Client: Which surface of the target, a phosphoesterase from the Bacteroidota/Chlorobiota group, does this 74-residue minibinder cover?
Target: MKIGLISDTHDHVTNIRKAMSLFRLQGITTLLHAGDFCSPFTVPEFEGFELHAVFGNNDGDAYRILMKMEAIGAEHYAEFASLTFEGRRIALYHGTQEAISEALVKCREYDVVVTGHTHTAFTKSEGKTLWINPGSAHGFGERATVALYDTQTHEAVIAEL
Starting binder: MTMGDELRLKDGREYLIFYTTEEDEEGEERFEELVEELEDEGEDDLAEYLEELWEFYEEQGYYLYIEPRDRDDR

The predicted pose of the binder on its target:
């Protein structure tokens, strides 16, 4: 299956909508969001997807974010999620603490580690583990991106918005 | 007043973004001044982002309040 990876959306409604359209065109129904939404008001833009999310360091209105997540049937894991899709073990973490991100990559427990925070899109193999940062969907006047992960091929692609 | 986000510029300046249900004319003036300042500095994409953000929050019944993060003169 293909999984949409998105992070650091920072209330950029226009780019969120572009990302949702891109994911729909790719036949994607499952999204992982690595945090920094930052307000609860953009959560409804994700309705219609199977959304799995964690908090980023700027998700300050945590209670309302969780209420909006529940309203659209999304799953929120607070700080960290350990997920399995088609036998692929995926860690989802915002990336606020680099030492934690590195430990997740090096521990050999995961096929994929998804982090955000740095706003720098990349894919990097560390043995079997694929470390993916989808970048910032906001872009902050630079490169606005998301990522696509394929569980069957164990490959990821960075896509520009 | 609720903390909404942080904005970090390439030159290291940081701003805190808050939102509130009460309109504040002084806060609106500060927002407009920041947008003009960013445009004058050539940060047009960030200025456009802030204007779109203001409209989005206003549609939800909220007003933005932007404040520079207190930094010393270092």
């Amino acid at each position: 299956m293909k999984i949409g990876l998105i992070s650091d959306t920072h209330d950029h409604v226009t780019n969120i909508r572009k990302a949702m359209s891109l994911f729909r065109l790719q036949g994607i129904t499952t999204l992982l969001h690595a945090g920094d939404f930052c307000s609860p008001f953009t959560v409804p833009e994700f309705e219609g997807f199977e959304l799995h999310a964690v908090f980023g360091n700027n998700d300050g209105d945590a209670y309302r974010i969780l209420m909006k997540m529940e309203a659209i049937g999304a799953e929120h894991y607070a700080e960290f999620a350990s997920l399995t899709f088609e036998g692929r073990r995926i860690a989802l973490y915002h990336g606020t603490q680099e030492a934690i991100s590195e430990a997740l990559v090096k521990c050999r427990e995961y096929d994929v580690v998804v982090t955000g925070h740095t706003h720098t899109a990349f894919t990097k193999s560390e043995g079997k583990t694929l470390w993916i940062n989808p970048g910032s969907a906001h872009g902050f006047g630079e490169r606005a991106t998301v990522a696509l992960y394929d569980t069957q091929t164990h490959e990821a692609v960075i896509a520009e918005l | 007043m609720t903390m909404g986000d942080e904005l970090r510029l390439k030159d290291g300046r940081e701003y805190l973004i808050f939102y509130t249900t009460e309109e504040d004319e002084e806060g609106e003036e500060r927002f407009e001044e920041l947008v003009e300042e960013l445009e004058d500095e050539g940060e047009d994409d960030l200025a456009e982002y802030l204007e779109e953000l203001w409209e989005f929050y206003e549609e939800q019944g909220y007003y933005l309040y932007i404040e520079p993060r207190d930094r010393d003169d270092r």

Consultant: Mostly loops, including target H10 to H12, C38 to F41, D61 and H138 to E142, with helical residues such as V13 and R64 alongside. The binder meets them chiefly with its first two strands and second helix. All structures and outcomes here are computed by a model, not measured.

Client: In the first trial, does L53F cost us any predicted binding?

Consultant: Yes, the model has it losing ground. Binder L53, in the second helix, rests against target D11, while the variant has no reliable placement. A rigid phenyl ring may be too bulky there.

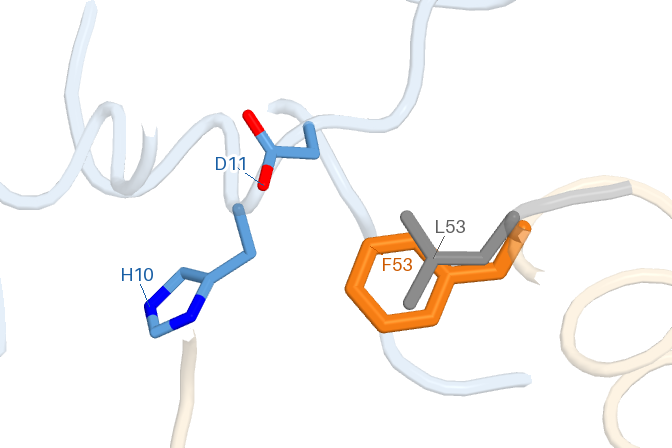
L53F near target H10 and D11, with the old side chain gray, the new one orange and target residues blue. Dashes in these pictures mark polar contacts in a single prediction; some don't hold up in repeat predictions, and the text doesn't count them.

Client: What happens to binding with G4A and L7I?

Consultant: It is predicted to fall. Binder G4, in a loop, only grazes target C38 and N58, and L7, in the first strand, grazes target F140. The variant's pose is uncertain, and such faint contacts don't explain the loss.

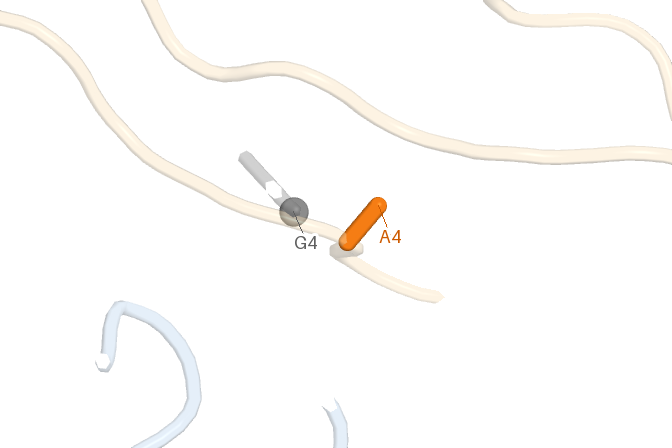
G4A, with no target residue near enough to draw.

Client: Assess whether D5N with F56M damages binding.

Consultant: It doesn't; predicted binding improves, and this becomes the baseline. In the first strand, N5 keeps aspartate's hydrogen bond to target H10 and its packing on H10 and C38, adding a bond to the H10 backbone. An amide can donate hydrogen bonds where a carboxylate cannot. In the second helix, M56 retains target F41 and T42 but trades V13 for D11. Either edit could be responsible.

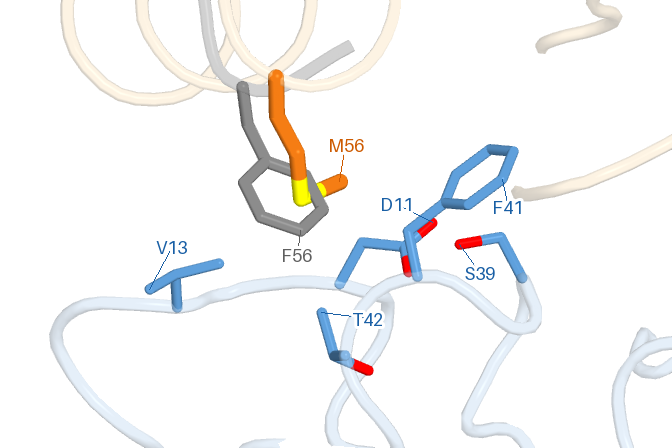
F56M among target D11, V13, S39, F41 and T42.

Client: How does E52D with L53Y rank against the baseline?

Consultant: Far below it in predicted binding, with no dependable pose. Binder E52, in the second helix, hydrogen-bonds to target T14, which the shorter aspartate may not reach. Tyrosine again puts a ring where L53 meets target D11, so both edits are suspect.

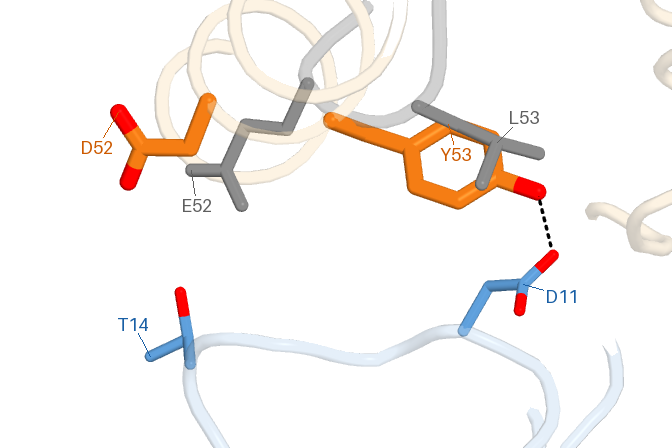
L53Y and E52D beside target D11 and T14.

Client: Is Y49L a stronger or weaker binder than the baseline?

Consultant: Much weaker, the model predicts, and it cannot place the variant with confidence. From the second helix, binder Y49 hydrogen-bonds to the backbone of target H10 and lies against H12. Leucine has neither hydroxyl nor ring, so one or both probably matter.

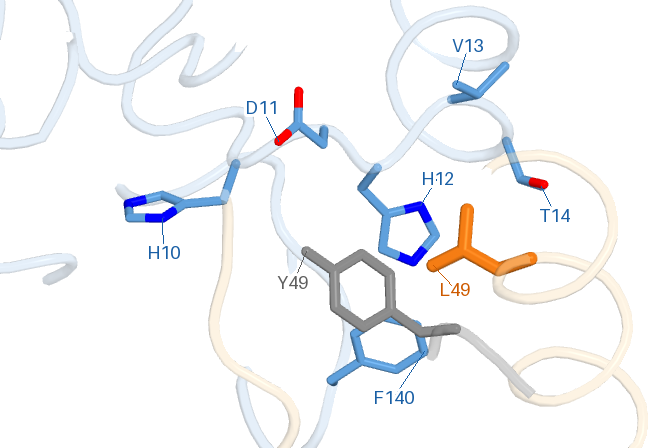
Y49L near target H10, H12 and F140.

Client: State how L7I with M56L alters the interaction.

Consultant: It is greatly enhanced in the prediction, and both edits enter the baseline. Binder L56 keeps target D11 and F41 and exchanges T42 for V13, a natural hydrophobic partner for leucine. Position 7 has no steady contact before or after. Elsewhere, binder E6 gains a hydrogen bond to target N58, while Y57 loses one to target S39. The contacts point toward L56, but the edits aren't separated.

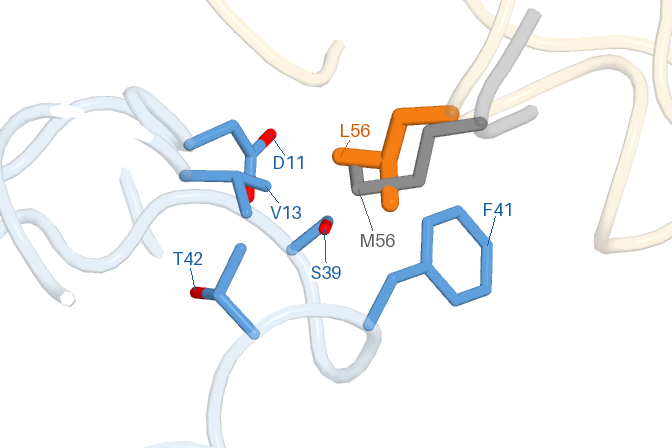
M56L among target D11, V13, F41 and T42.

Client: Do Y19R and L53Y cost us any binding?

Consultant: Yes, a great deal is predicted to go, along with any settled pose. Binder Y19, in the second strand, packs against target S39, F41 and D61 and hydrogen-bonds to D61. Arginine might pair with that aspartate, but it gives up the aromatic ring and brings positive charge near target R64. L53Y could also account for the drop.

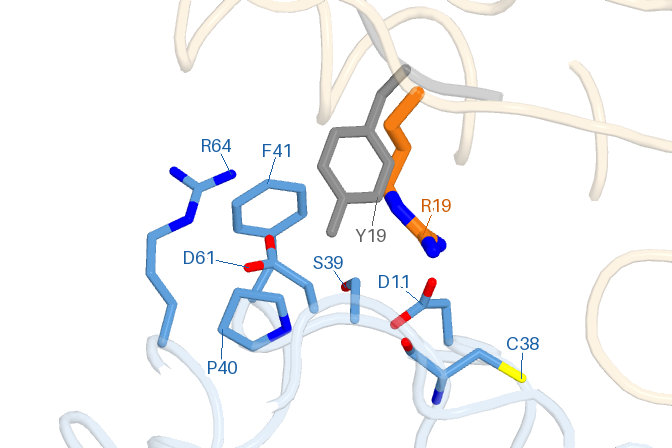
Y19R laid onto the earlier design's pose, near target S39, F41, D61 and R64.

Client: What happens with L56G and Y62Q?

Consultant: Predicted binding falls steeply, and the placement becomes unreliable. Glycine removes the binder side chain touching target D11, V13 and F41, and tends to loosen helices. Binder Y62, in a loop, lies against F41 and hydrogen-bonds to target R64. Both edits plausibly strip cover from F41.

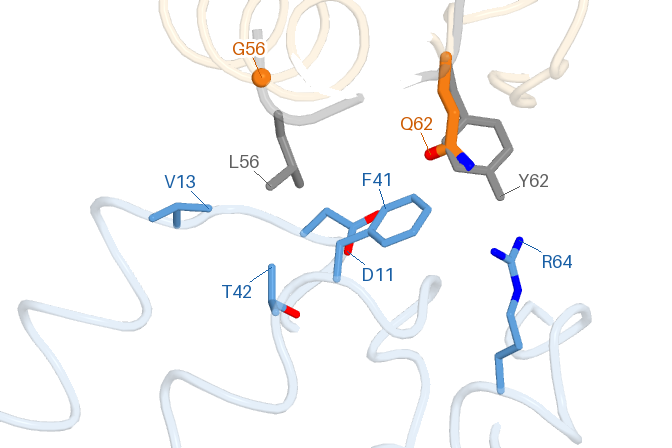
L56G and Y62Q laid onto the earlier design's pose, with target D11, V13, F41, T42 and R64.

Client: Assess whether Y19K with Y57R damages binding.

Consultant: It does, severely, according to the model, which finds no convincing pose. Binder Y57, in the second helix, hydrogen-bonds to target D11 and, like Y19, touches F41. Each tyrosine has an acidic partner, yet positive charges apparently cannot replace rings that also pack against phenylalanine.

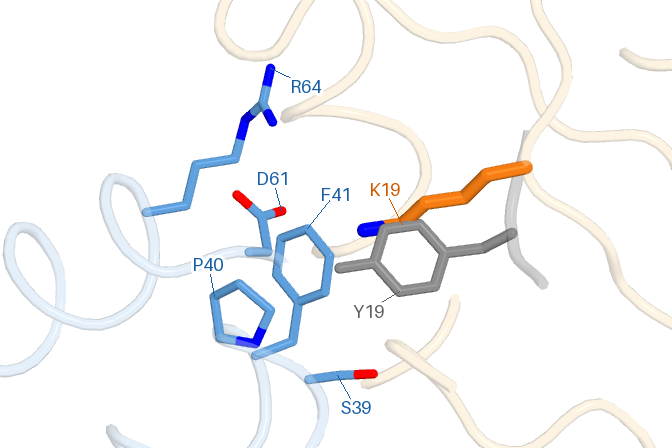
Y19K near target S39, F41, D61 and R64.

Client: Where does E6L with L56I rank?

Consultant: Far below the baseline in predicted binding, with its pose in doubt. Leucine's side chain cannot make the hydrogen bond from binder E6 to target N58. Isoleucine branches closer to the backbone than L56, and may fit less well against target D11, V13 and F41. Their shares can't be told apart.

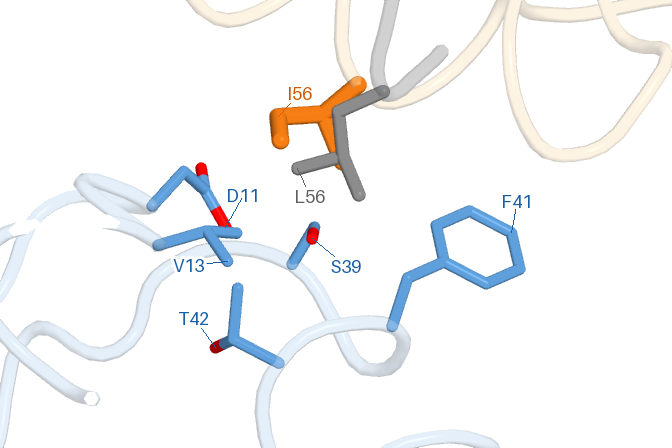
L56I among target D11, V13, F41 and T42.

Client: Is L56M with Q60A stronger or weaker?

Consultant: Much weaker in the prediction, and without a trustworthy placement. Methionine at binder position 56 reverses part of an earlier gain. Alanine shortens Q60, which packs against target F41 from the second helix. Both may loosen the fit around that ring.

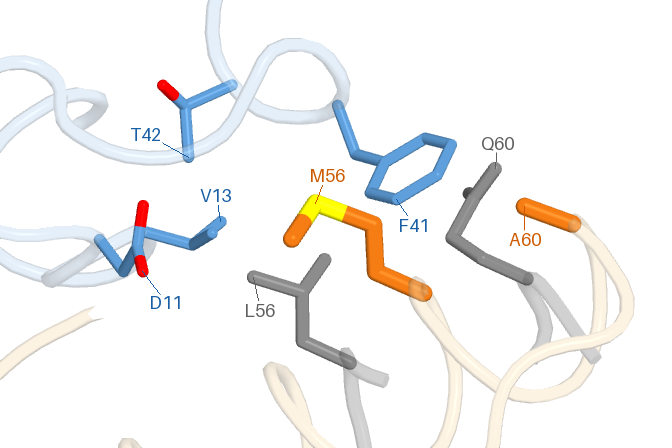
L56M and Q60A near target D11, V13, F41 and T42.

Client: State how L46F alters the interaction.

Consultant: The modelled interaction is enhanced, and F46 joins the baseline. Binder L46, in the second helix, only brushes target H138, whereas phenylalanine packs against target F140, suggesting a useful ring-to-ring contact. The first strand adjusts too: I7 now meets target H10 and H138, and E6 swaps its N58 hydrogen bond for one from its own backbone to H10. Binder Y49 loses contact with H138.

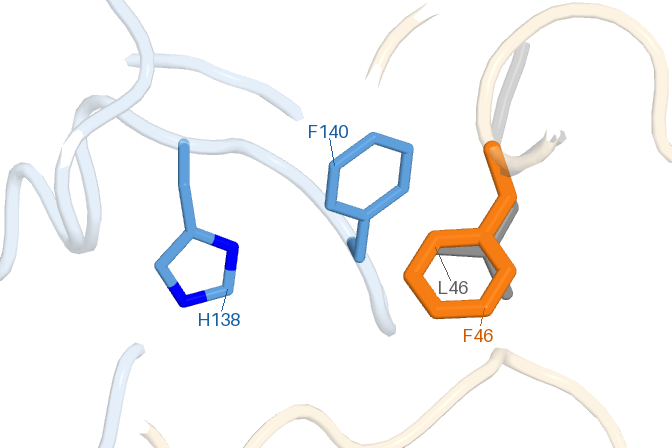
L46F beside target H138 and F140.

Client: Do T2R and Q60E cost us anything?

Consultant: No, predicted binding holds about level, and the baseline stays. Binder T2, in a loop, skims target G60 and D61. Arginine finds no steady partner, though neighboring M3 now packs against both. E60 touches target F41 as glutamine does, so length may matter more than charge there.

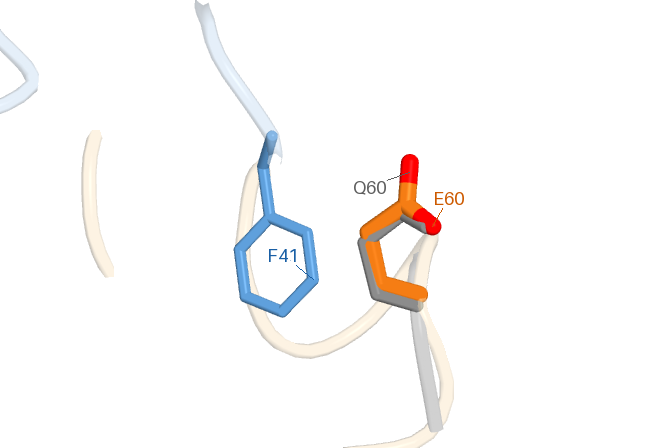
Q60E beside target F41.

Client: What happens with F46E and Y49P?

Consultant: Binding is expected to drop sharply. Binder E46 only grazes target F140 and G141, where phenylalanine packs against F140. P49 still touches target H12 and F140, but loses the hydrogen bond to the H10 backbone and may distort the helix. Binder I7 loses target H10 and H138, and K10 loses target E142. New packing by binder L50 on F140 and Y57 on D11 evidently doesn't compensate.

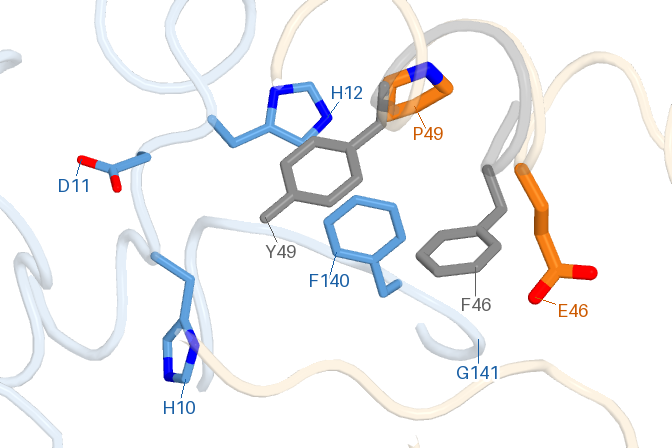
Y49P and F46E near target H10, H12, F140 and G141.

Client: Assess whether N5A with Y57F damages binding.

Consultant: It does; predicted binding suffers badly, and no clear pose emerges. Alanine removes the amide that binder N5 offers target H10. Phenylalanine keeps a ring for target F41 but lacks the hydroxyl for D11. Together they suggest that polar anchoring on this loop matters.

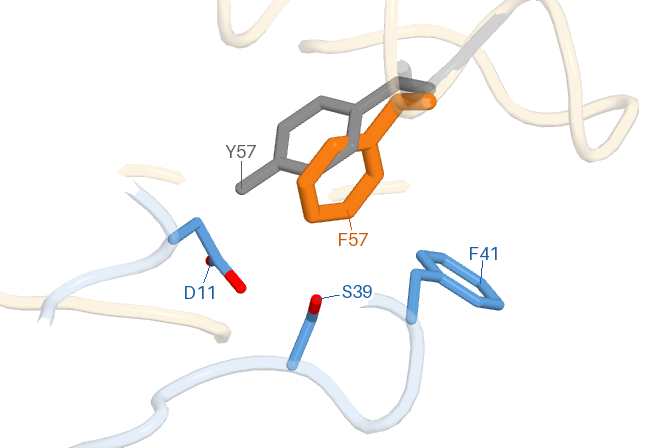
Y57F near target D11, S39 and F41.

Client: How does N5Y with E6I rank?

Consultant: Far below the baseline, as modelled. Binder Y5 packs against target H10, C38 and N58 and hydrogen-bonds to D11, but asparagine's bonds to H10 vanish. I6 loses the backbone bond to H10, and binder Y19 stops packing against target D61. The bulkier residue may push the strand out of position, despite its new contacts.

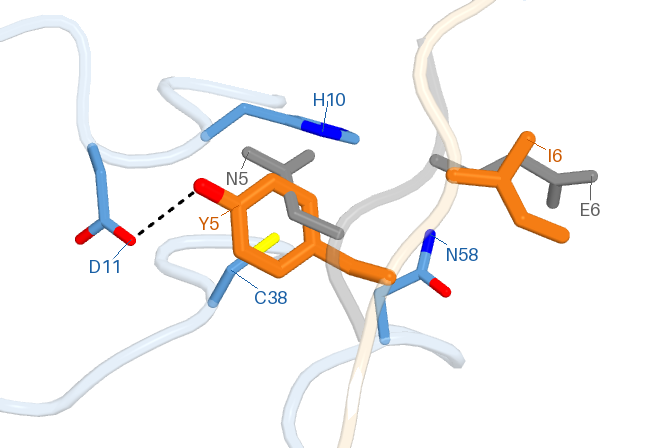
N5Y and E6I with target H10, D11, C38 and N58.

Client: Is Y57L stronger or weaker?

Consultant: Far weaker by prediction, with no secure placement. This lone edit isolates binder Y57. Leucine remains hydrophobic, but it cannot hydrogen-bond to target D11 and offers F41 no ring, so hydrophobicity alone seems insufficient.

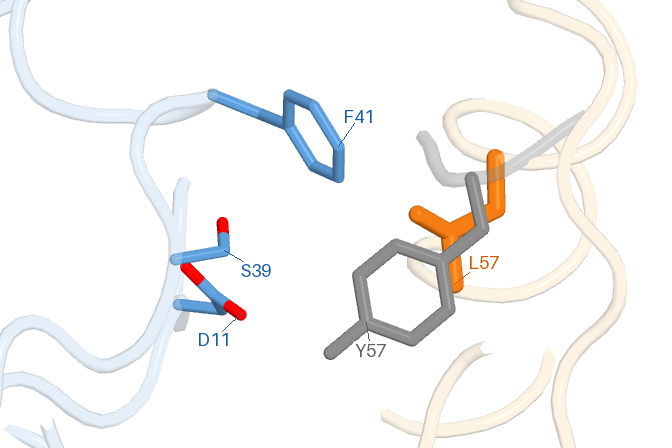
Y57L laid onto the earlier design's pose, near target D11, S39 and F41.

Client: State how E6Q with F46K alters the interaction.

Consultant: It is diminished in the model. Binder K46 still packs against target F140, presumably through its hydrocarbon stem, but Q6 has no steady contact. Binder N5 trades its bond to the target H10 backbone for one to D11, and I7 loses H10 and H138. As with F46E, those I7 contacts go when the ring goes, hinting that F46 helps seat the strand.

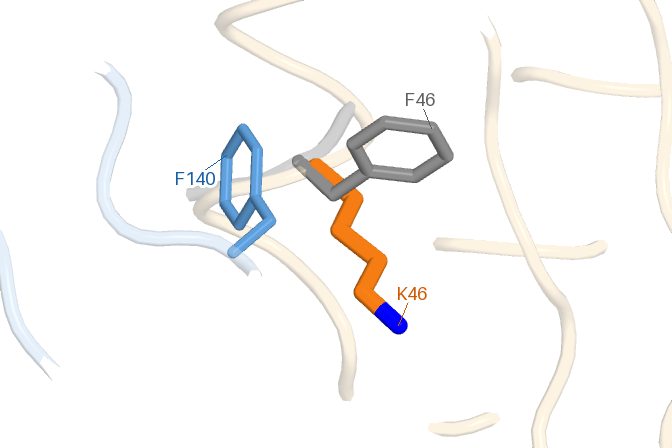
F46K beside target F140.

Client: Which design is best overall?

Consultant: The baseline carrying D5N, L7I, L46F and F56L. Its predicted binding is far better than the starting design's, and its modelled interface is confident.
Final binder: MTMGNEIRLKDGREYLIFYTTEEDEEGEERFEELVEELEDEGEDDFAEYLEELWELYEEQGYYLYIEPRDRDDR

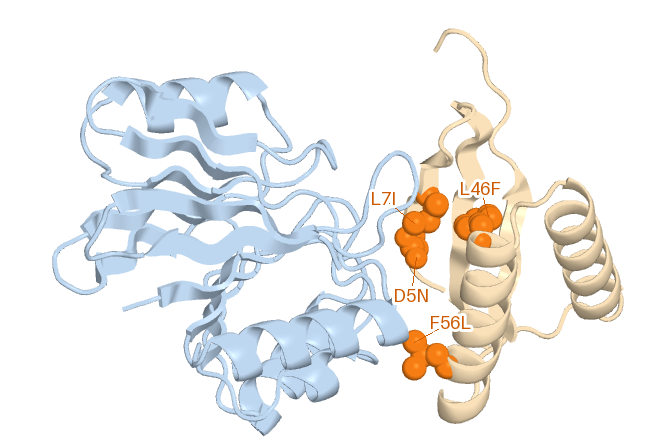
The final complex, with the target pale blue, the binder pale orange and side chains that differ from the start as orange spheres.

Client: What does this target want from a binder?

Consultant: The predictions favor hydrogen bonds to target H10 and D11, flanked by packing on F41 and F140. For H10, they favor a compact amide at binder position 5, the backbone of position 6, and tyrosine at 49. Tyrosine at 57 serves both D11 and F41. These two tyrosines and phenylalanine at 46, against target F140, have the clearest support, from single edits.

Around target F41, they also favor leucine at binder position 56, tyrosines at 19 and 62 that bond to target D61 and R64, and glutamine or glutamate at 60, though this evidence comes from paired edits. The best design also keeps leucine at 53 against D11, glutamate at 52 for target T14, and isoleucine at 7 against H10, H138 and F140.

They disfavor rings at binder position 53, charged residues at 19, 46 or 57, and smaller or bulkier replacements for N5. Above all, they warn against giving up a tyrosine that both packs and hydrogen-bonds.